The binding site on this CENP-V/GFA domain-containing protein poses a problem of mixed chemistry. Its strands expose nonpolar side chains, while the surrounding loops mix nonpolar groups with polar and charged ones. A binder must shield the greasy surface from water without leaving buried polar groups unpaired.

The target sequence is: MDFIVGKCLCEQISISITKEAYGATDRTYVCHCKNCRQCGGSLSAVAVIVPISAIQITGEPKMYQDGETDSGTVIQRAFCSNCGSQLYTTSPTMPGVKIIKLGLFDDIPKPSMELYCKERPSWEKPIDGTKQFHAMPTRQS

The starting design, a 64-residue minibinder with two helices, is: GPSPYDSPEAQEAFFTAMAKLEAEALAEFIKEKGKKLTPADIKQFHKDFKQFLRDEFGVPFGGQ

Predicted starting complex, target first:
């Protein structure tokens, strides 16, 4: 079984993802929302959502308990306490998945989607070929 | 011209991907519980999955 490995800046924490899950570009996205910018100290987050059976984590991530969510659910934002690298997000309501930050990896697959494009700075261009959303997609009734 | 955002094709692709993800997440949840889920448990899981997407993808709650 082949894995793709990403590491935090100091390399104390490693995240291994199965090649199949890493290549699931239909669930790989860029989010421009302010929360994602604040969390990573960047203009966006690039991430993939994967089932936990596809992931192995070594080292000891530290968790920031974030209650500033629409539902009031406290989600966990994992980071390296030594170097500050952002690693992943989890929620107690969905313990079977993690949202992995792709900046930890060398060969990042092109995301298929851009979310919260209304928050993209005016000087930044869209990524060619992505499916673009003003905010979060909403199901039409 | 027409907006490049929120096209019908983009919405379909997103919700197709989320349905696949939801099925995978449910399978992991069943393995964790080690028990059969009632219809009520499954209904709650669907509600939780939708809320997870809202919480994670920055569905607007007012910026203070």
């Amino acid at each position: 079984m082949d894995f793709i490995v990403g590491k935090c800046l100091c390399e104390q924490i490693s995240i291994s993802i199965t090649k199949e899950a890493y290549g699931a570009t239909d669930r790989t996205y860029v989010c421009h929302c302010k929360n994602c910018r604040q969390c990573g100290g960047s203009l966006s987050a690039v991430a993939v959502i994967v089932p936990i059976s596809a992931i192995q984590i070594t080292g000891e991530p530290k968790m920031y308990q974030d209650g500033e969510t629409d539902s009031g659910t406290v989600i966990q934002r994992a980071f390296c306490s030594n170097c500050g690298s952002q690693l992943y997000t989890t929620s107690p309501t969905m313990p079977g998945v993690k949202i992995i930050k792709l900046g930890l990896f060398d060969d990042i697959p092109k995301p298929s989607m851009e979310l919260y494009c209304k928050e993209r700075p005016s000087w930044e261009k869209p990524i060619d070929g992505t499916k673009q959303f003003h905010a979060m997609p909403t199901r039409q009734s | 011209g027409p907006s490049p955002y929120d096209s019908p094709e983009a919405q379909e692709a997103f919700f197709t991907a989320m349905a696949k993800l939801e099925a995978e997440a449910l399978a992991e949840f069943i393995k964790e519980k080690g028990k059969k889920l009632t219809p009520a448990d499954i209904k709650q899981f669907h509600k939780d999955f939708k809320q997870f997407l809202r919480d994670e993808f920055g569905v607007p709650f007012g910026g203070q």

All structures and binding effects here are computed predictions, not experimental findings. Each design is made from the best design so far and compared with it.

## Design 1: F14T

The binder's F14, in helix 1, rests against the target's M113 and P137. Taken on its own, F14T is predicted to disfavor binding strongly. The mutant cannot be placed reliably on the target, so its contacts are unknown. Threonine is small and partly polar, and probably cannot cover the nonpolar surface that the ring covers. F14 stays.

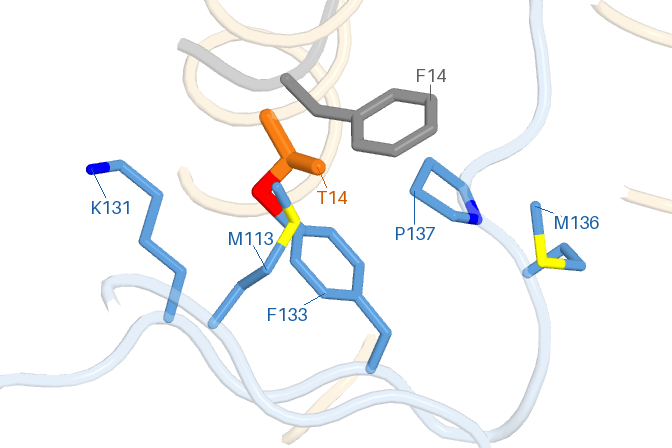
F14T, with the old side chain in gray, the new one in orange, and target residues including M113, F133 and P137 in blue. Here and below, any dashes link polar atoms that lie close in one sampled model; the text counts only contacts that most of the models share.

## Design 2: F29I and D48N

F29, in binder helix 1, has no consistent target contact, while D48, in helix 2, touches the target's T93. For this pair, predicted binding is essentially unchanged. I29 reaches the target's P95, and N48 still meets T93. Asparagine has nearly the shape of aspartate, which may explain the tolerance, although the two mutations could also offset each other. Neither is kept.

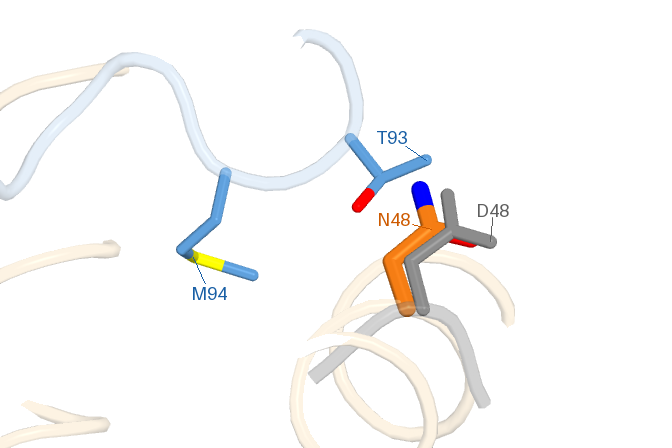
D48N beside the target's T93 and M94.

## Design 3: A25L

A25, in binder helix 1, only grazes the target's V97. The modelled grip of the A25L variant on the target tightens. Leucine lies against the target's P51, M94 and V97, suggesting that it fills a nonpolar space that a methyl group leaves open. Other contacts adjust too, with the binder's M18 now meeting the target's I49. A25L is carried forward.

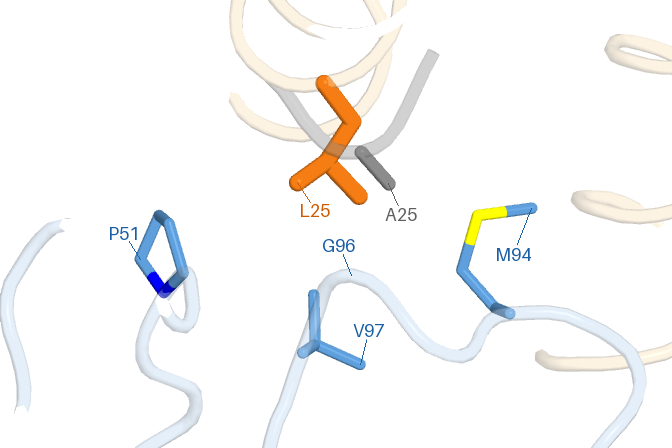
A25L among the target's P51, M94, G96 and V97.

## Design 4: G62K

G62 sits in the binder's C-terminal loop and makes no lasting contact with the target. The G62K mutation does not appreciably alter predicted affinity. Lysine finds no steady partner either, so its charge presumably stays in water. The mutation is set aside.

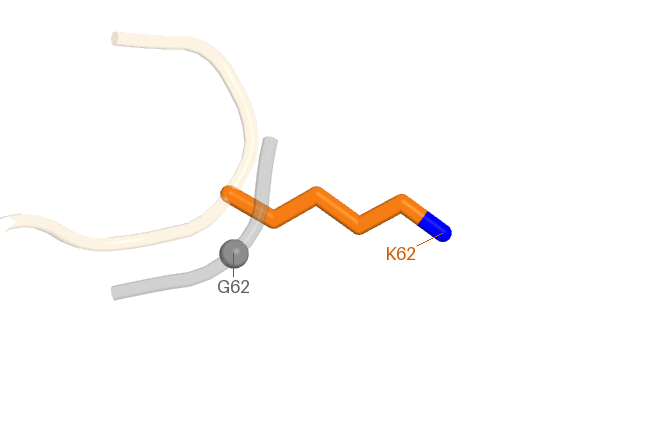
G62K, with no target residue near enough to be drawn.

## Design 5: F15R and E56M

In the best design so far, F15 in helix 1 has no stable target contact, and E56 in helix 2 lies against the target's I99. With F15R and E56M in place, the target is predicted to be engaged better. R15 has no regular partner, while M56 touches the target's I75, T89 and I99. Replacing a carboxylate with methionine plausibly avoids the cost of stripping water from a charge on a largely nonpolar surface. Neither mutation is tested alone, however, so the credit belongs to the pair, and both are carried forward.

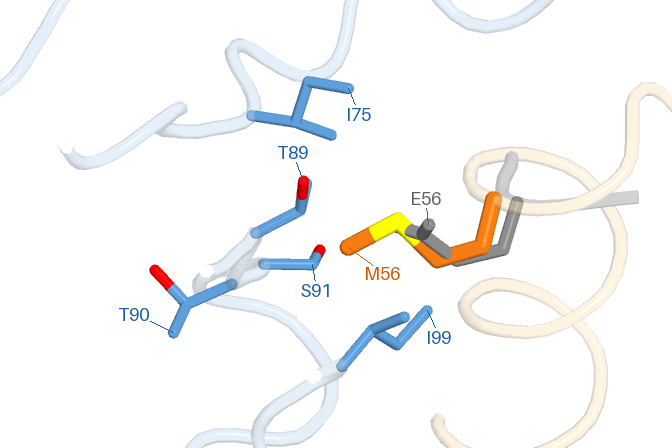
E56M with target residues including I75, T89 and I99.

## Design 6: F45L

F45, in binder helix 2, leans on the target's M94. By itself, F45L appears to disfavor binding in the prediction. Leucine still touches M94, and new contacts form elsewhere, so the contacts alone do not explain the decline. An aromatic face may suit methionine's polarizable sulfur better than a smaller aliphatic group does. F45 is retained.

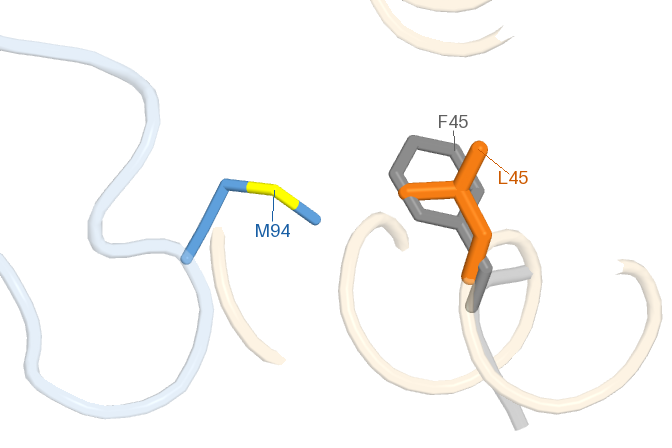
F45L next to the target's M94.

## Design 7: E28D and F49Q

E28, in binder helix 1, hydrogen-bonds to the target's S53, and F49, in helix 2, contacts the target's M94. Predicted binding for the double mutation is much weaker than for the best design so far. The shorter D28 only brushes S53. Q49 still meets M94, but the binder shifts and its F45 loses contact with that methionine. The lost hydrogen bond, the polar amide beside M94, or both could be responsible. Both mutations are dropped.

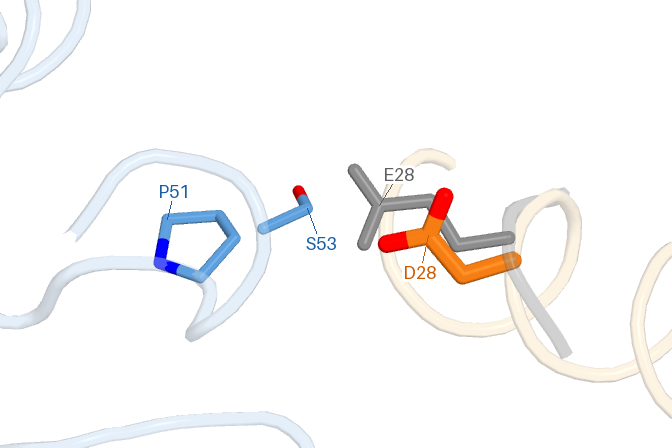
E28D near the target's P51 and S53.

## Design 8: D55F

D55, in binder helix 2, forms hydrogen bonds with the target's S71 and T73. The computed grip of the D55F variant neither tightens nor loosens appreciably. Phenylalanine gives up those bonds and settles against the target's T73 and T93. New nonpolar contact may roughly repay the lost polar interactions, so quite different chemistries can come out even. D55 remains.

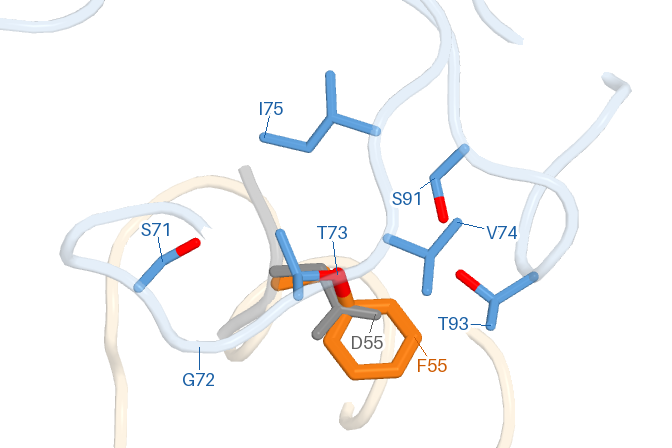
D55F with target residues including S71, T73 and T93.

## Design 9: D48T

In the best design so far, D48 in helix 2 makes only glancing contact with the target's T93 and M94. The D48T mutation decreases the binder's predicted affinity. Threonine rests against M94, and the binder's D55 gains hydrogen bonds, so the contacts offer no clear cause. One possibility is that threonine, which branches at its beta carbon, fits this helical position poorly, whereas the asparagine of design 2 preserves aspartate's shape. D48 stays.

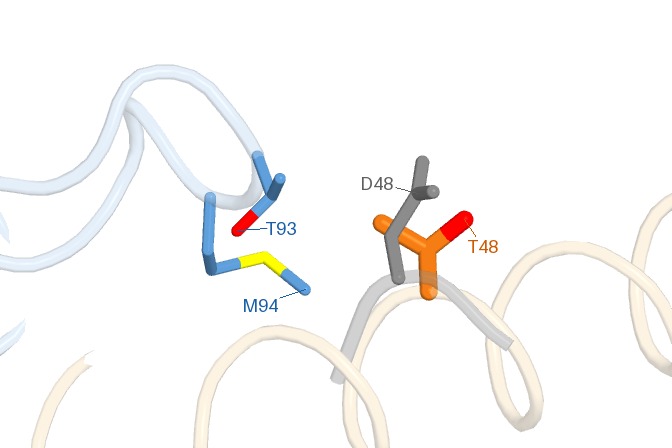
D48T beside the target's T93 and M94.

## Design 10: F52L

F52, in binder helix 2, sits against the target's M94 and V97. With F52L in place, the target is predicted to be engaged far worse than by the best design so far. Leucine keeps both partners, though the binder's M56 loses the target's T89. The smaller side chain probably underfills this space: touching the same residues need not mean covering them equally well. The mutation is discarded.

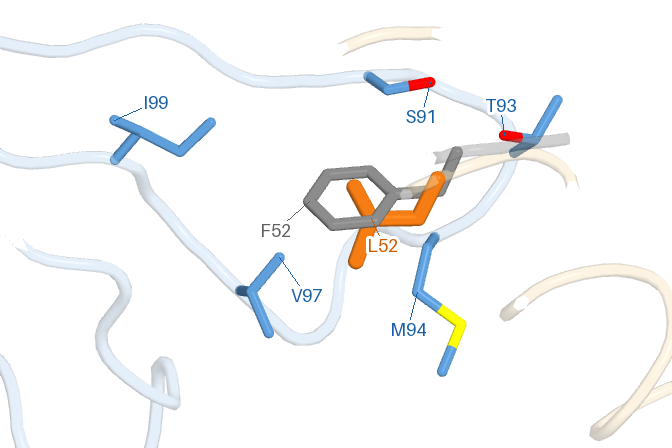
F52L with target residues including M94, V97 and I99.

## Design 11: Q11L

Q11, in binder helix 1, skims the target's F133, P137 and T138. Taken alone, Q11L is predicted to be neutral for binding. Leucine makes fuller contact with F133 and T138, but perhaps buries too little additional surface to matter. It is not carried forward.

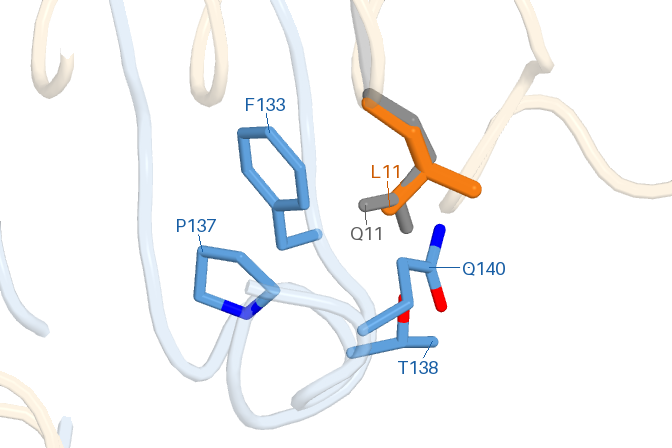
Q11L near the target's F133, P137, T138 and Q140.

## Design 12: L25I

The binder's L25, in helix 1 since design 3, touches the target's P51, M94 and V97. For L25I, the binding prediction is about level with the best design so far. Isoleucine keeps the same partners. Together with the alanine comparison, this suggests that nonpolar bulk matters more here than where the side chain branches. L25 is retained.

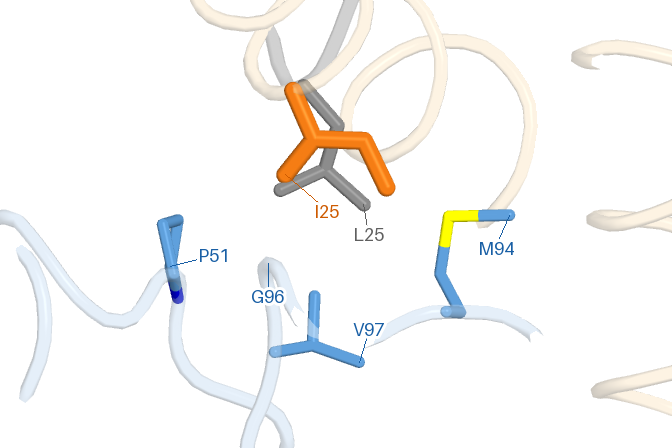
L25I among the target's P51, M94, G96 and V97.

## Design 13: Y5F

Y5, in the binder's N-terminal loop, lies along the target's C117, Q132, F133 and H134. The Y5F variant is expected to grip the target about as firmly. Phenylalanine preserves these contacts, which implies that they depend on the ring and that the hydroxyl adds little. Y5 stays.

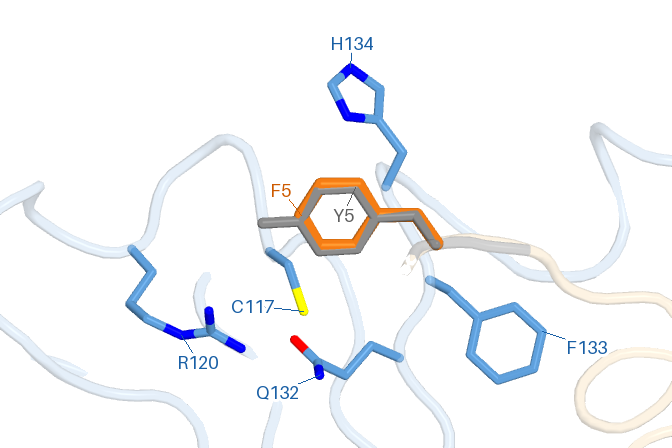
Y5F with target residues including C117, Q132, F133 and H134.

## Design 14: F52W

The binder's F52, which meets the target's M94 and V97 from helix 2, now becomes tryptophan. The F52W mutation increases predicted affinity. W52 keeps those partners and extends to the target's I49 and I99, while nearby polar contacts rearrange. The broader ring probably fills the nonpolar space more completely, consistent with the order of leucine, then phenylalanine, then tryptophan at this position. F52W is carried forward.

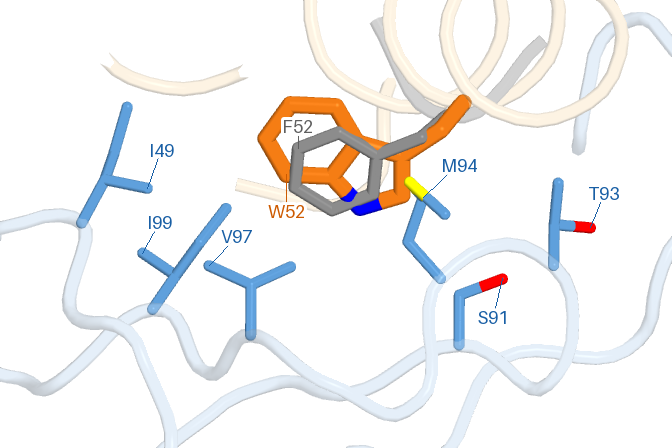
F52W with target residues including I49, M94, V97 and I99.

## Design 15: A13D

A13, in binder helix 1, touches the target's K131. With A13D in place, the modelled binder engages the target about as well as the best design so far. Aspartate forms a salt bridge with K131, but both charges must give up some water to pair, which may cancel the benefit. A13 remains.

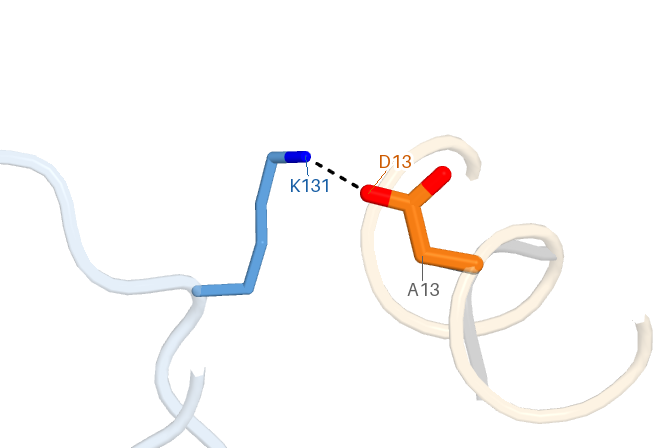
A13D beside the target's K131.

## Design 16: V59I

V59, in the loop after binder helix 2, lightly contacts the target's M136 and R139. On its own, V59I appears to leave predicted binding where it is. Isoleucine lies against the target's A135 and M136, but one extra carbon on a possibly mobile loop probably adds little. The mutation is not kept.

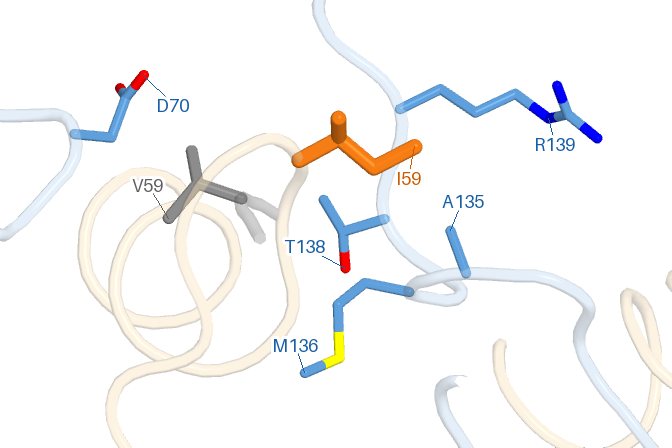
V59I with target residues including A135, M136 and R139.

## What the target asks of a binder

The best design overall is design 14, which carries F15R, A25L, F52W and E56M. It is predicted to bind far better than the start, and its interface is modelled with confidence.

Its sequence is: GPSPYDSPEAQEAFRTAMAKLEAELLAEFIKEKGKKLTPADIKQFHKDFKQWLRDMFGVPFGGQ

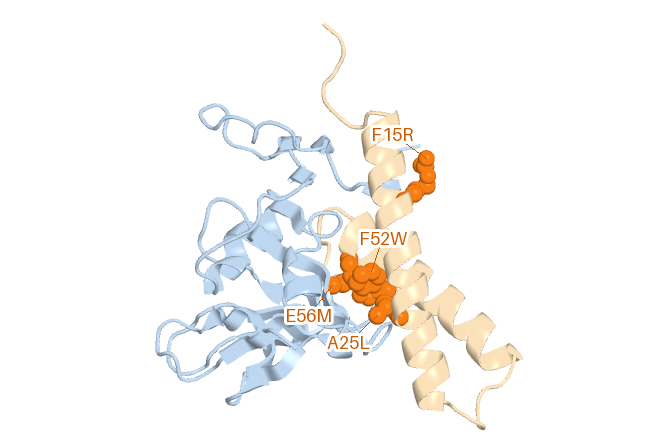
The whole final complex, with the target in pale blue, the binder in pale orange, and side chains that differ from the start as orange spheres.

The predictions favor generous nonpolar coverage of the target's I49, P51, M94, V97 and I99. On the binder, that means a large aromatic at 52, with tryptophan the best tried, leucine or isoleucine at 25, and phenylalanine over leucine at 45. Methionine at 56 is favored in combination with arginine at 15. A second patch, the target's M113 and P137, calls for keeping the binder's F14.

Around these patches, the best model retains salt bridges from the binder's K20, E24 and R54 to the target's D26, R27 and D70, respectively, though no mutation tests them. The substitutions tried at binder positions 5, 11, 13, 55, 59 and 62 make little predicted difference, even when they add a contact.

The predictions argue against threonine at binder position 48, against combining E28D with F49Q, and against trading the aromatic rings at 14, 45 and 52 for smaller side chains, most strongly at 14 and 52.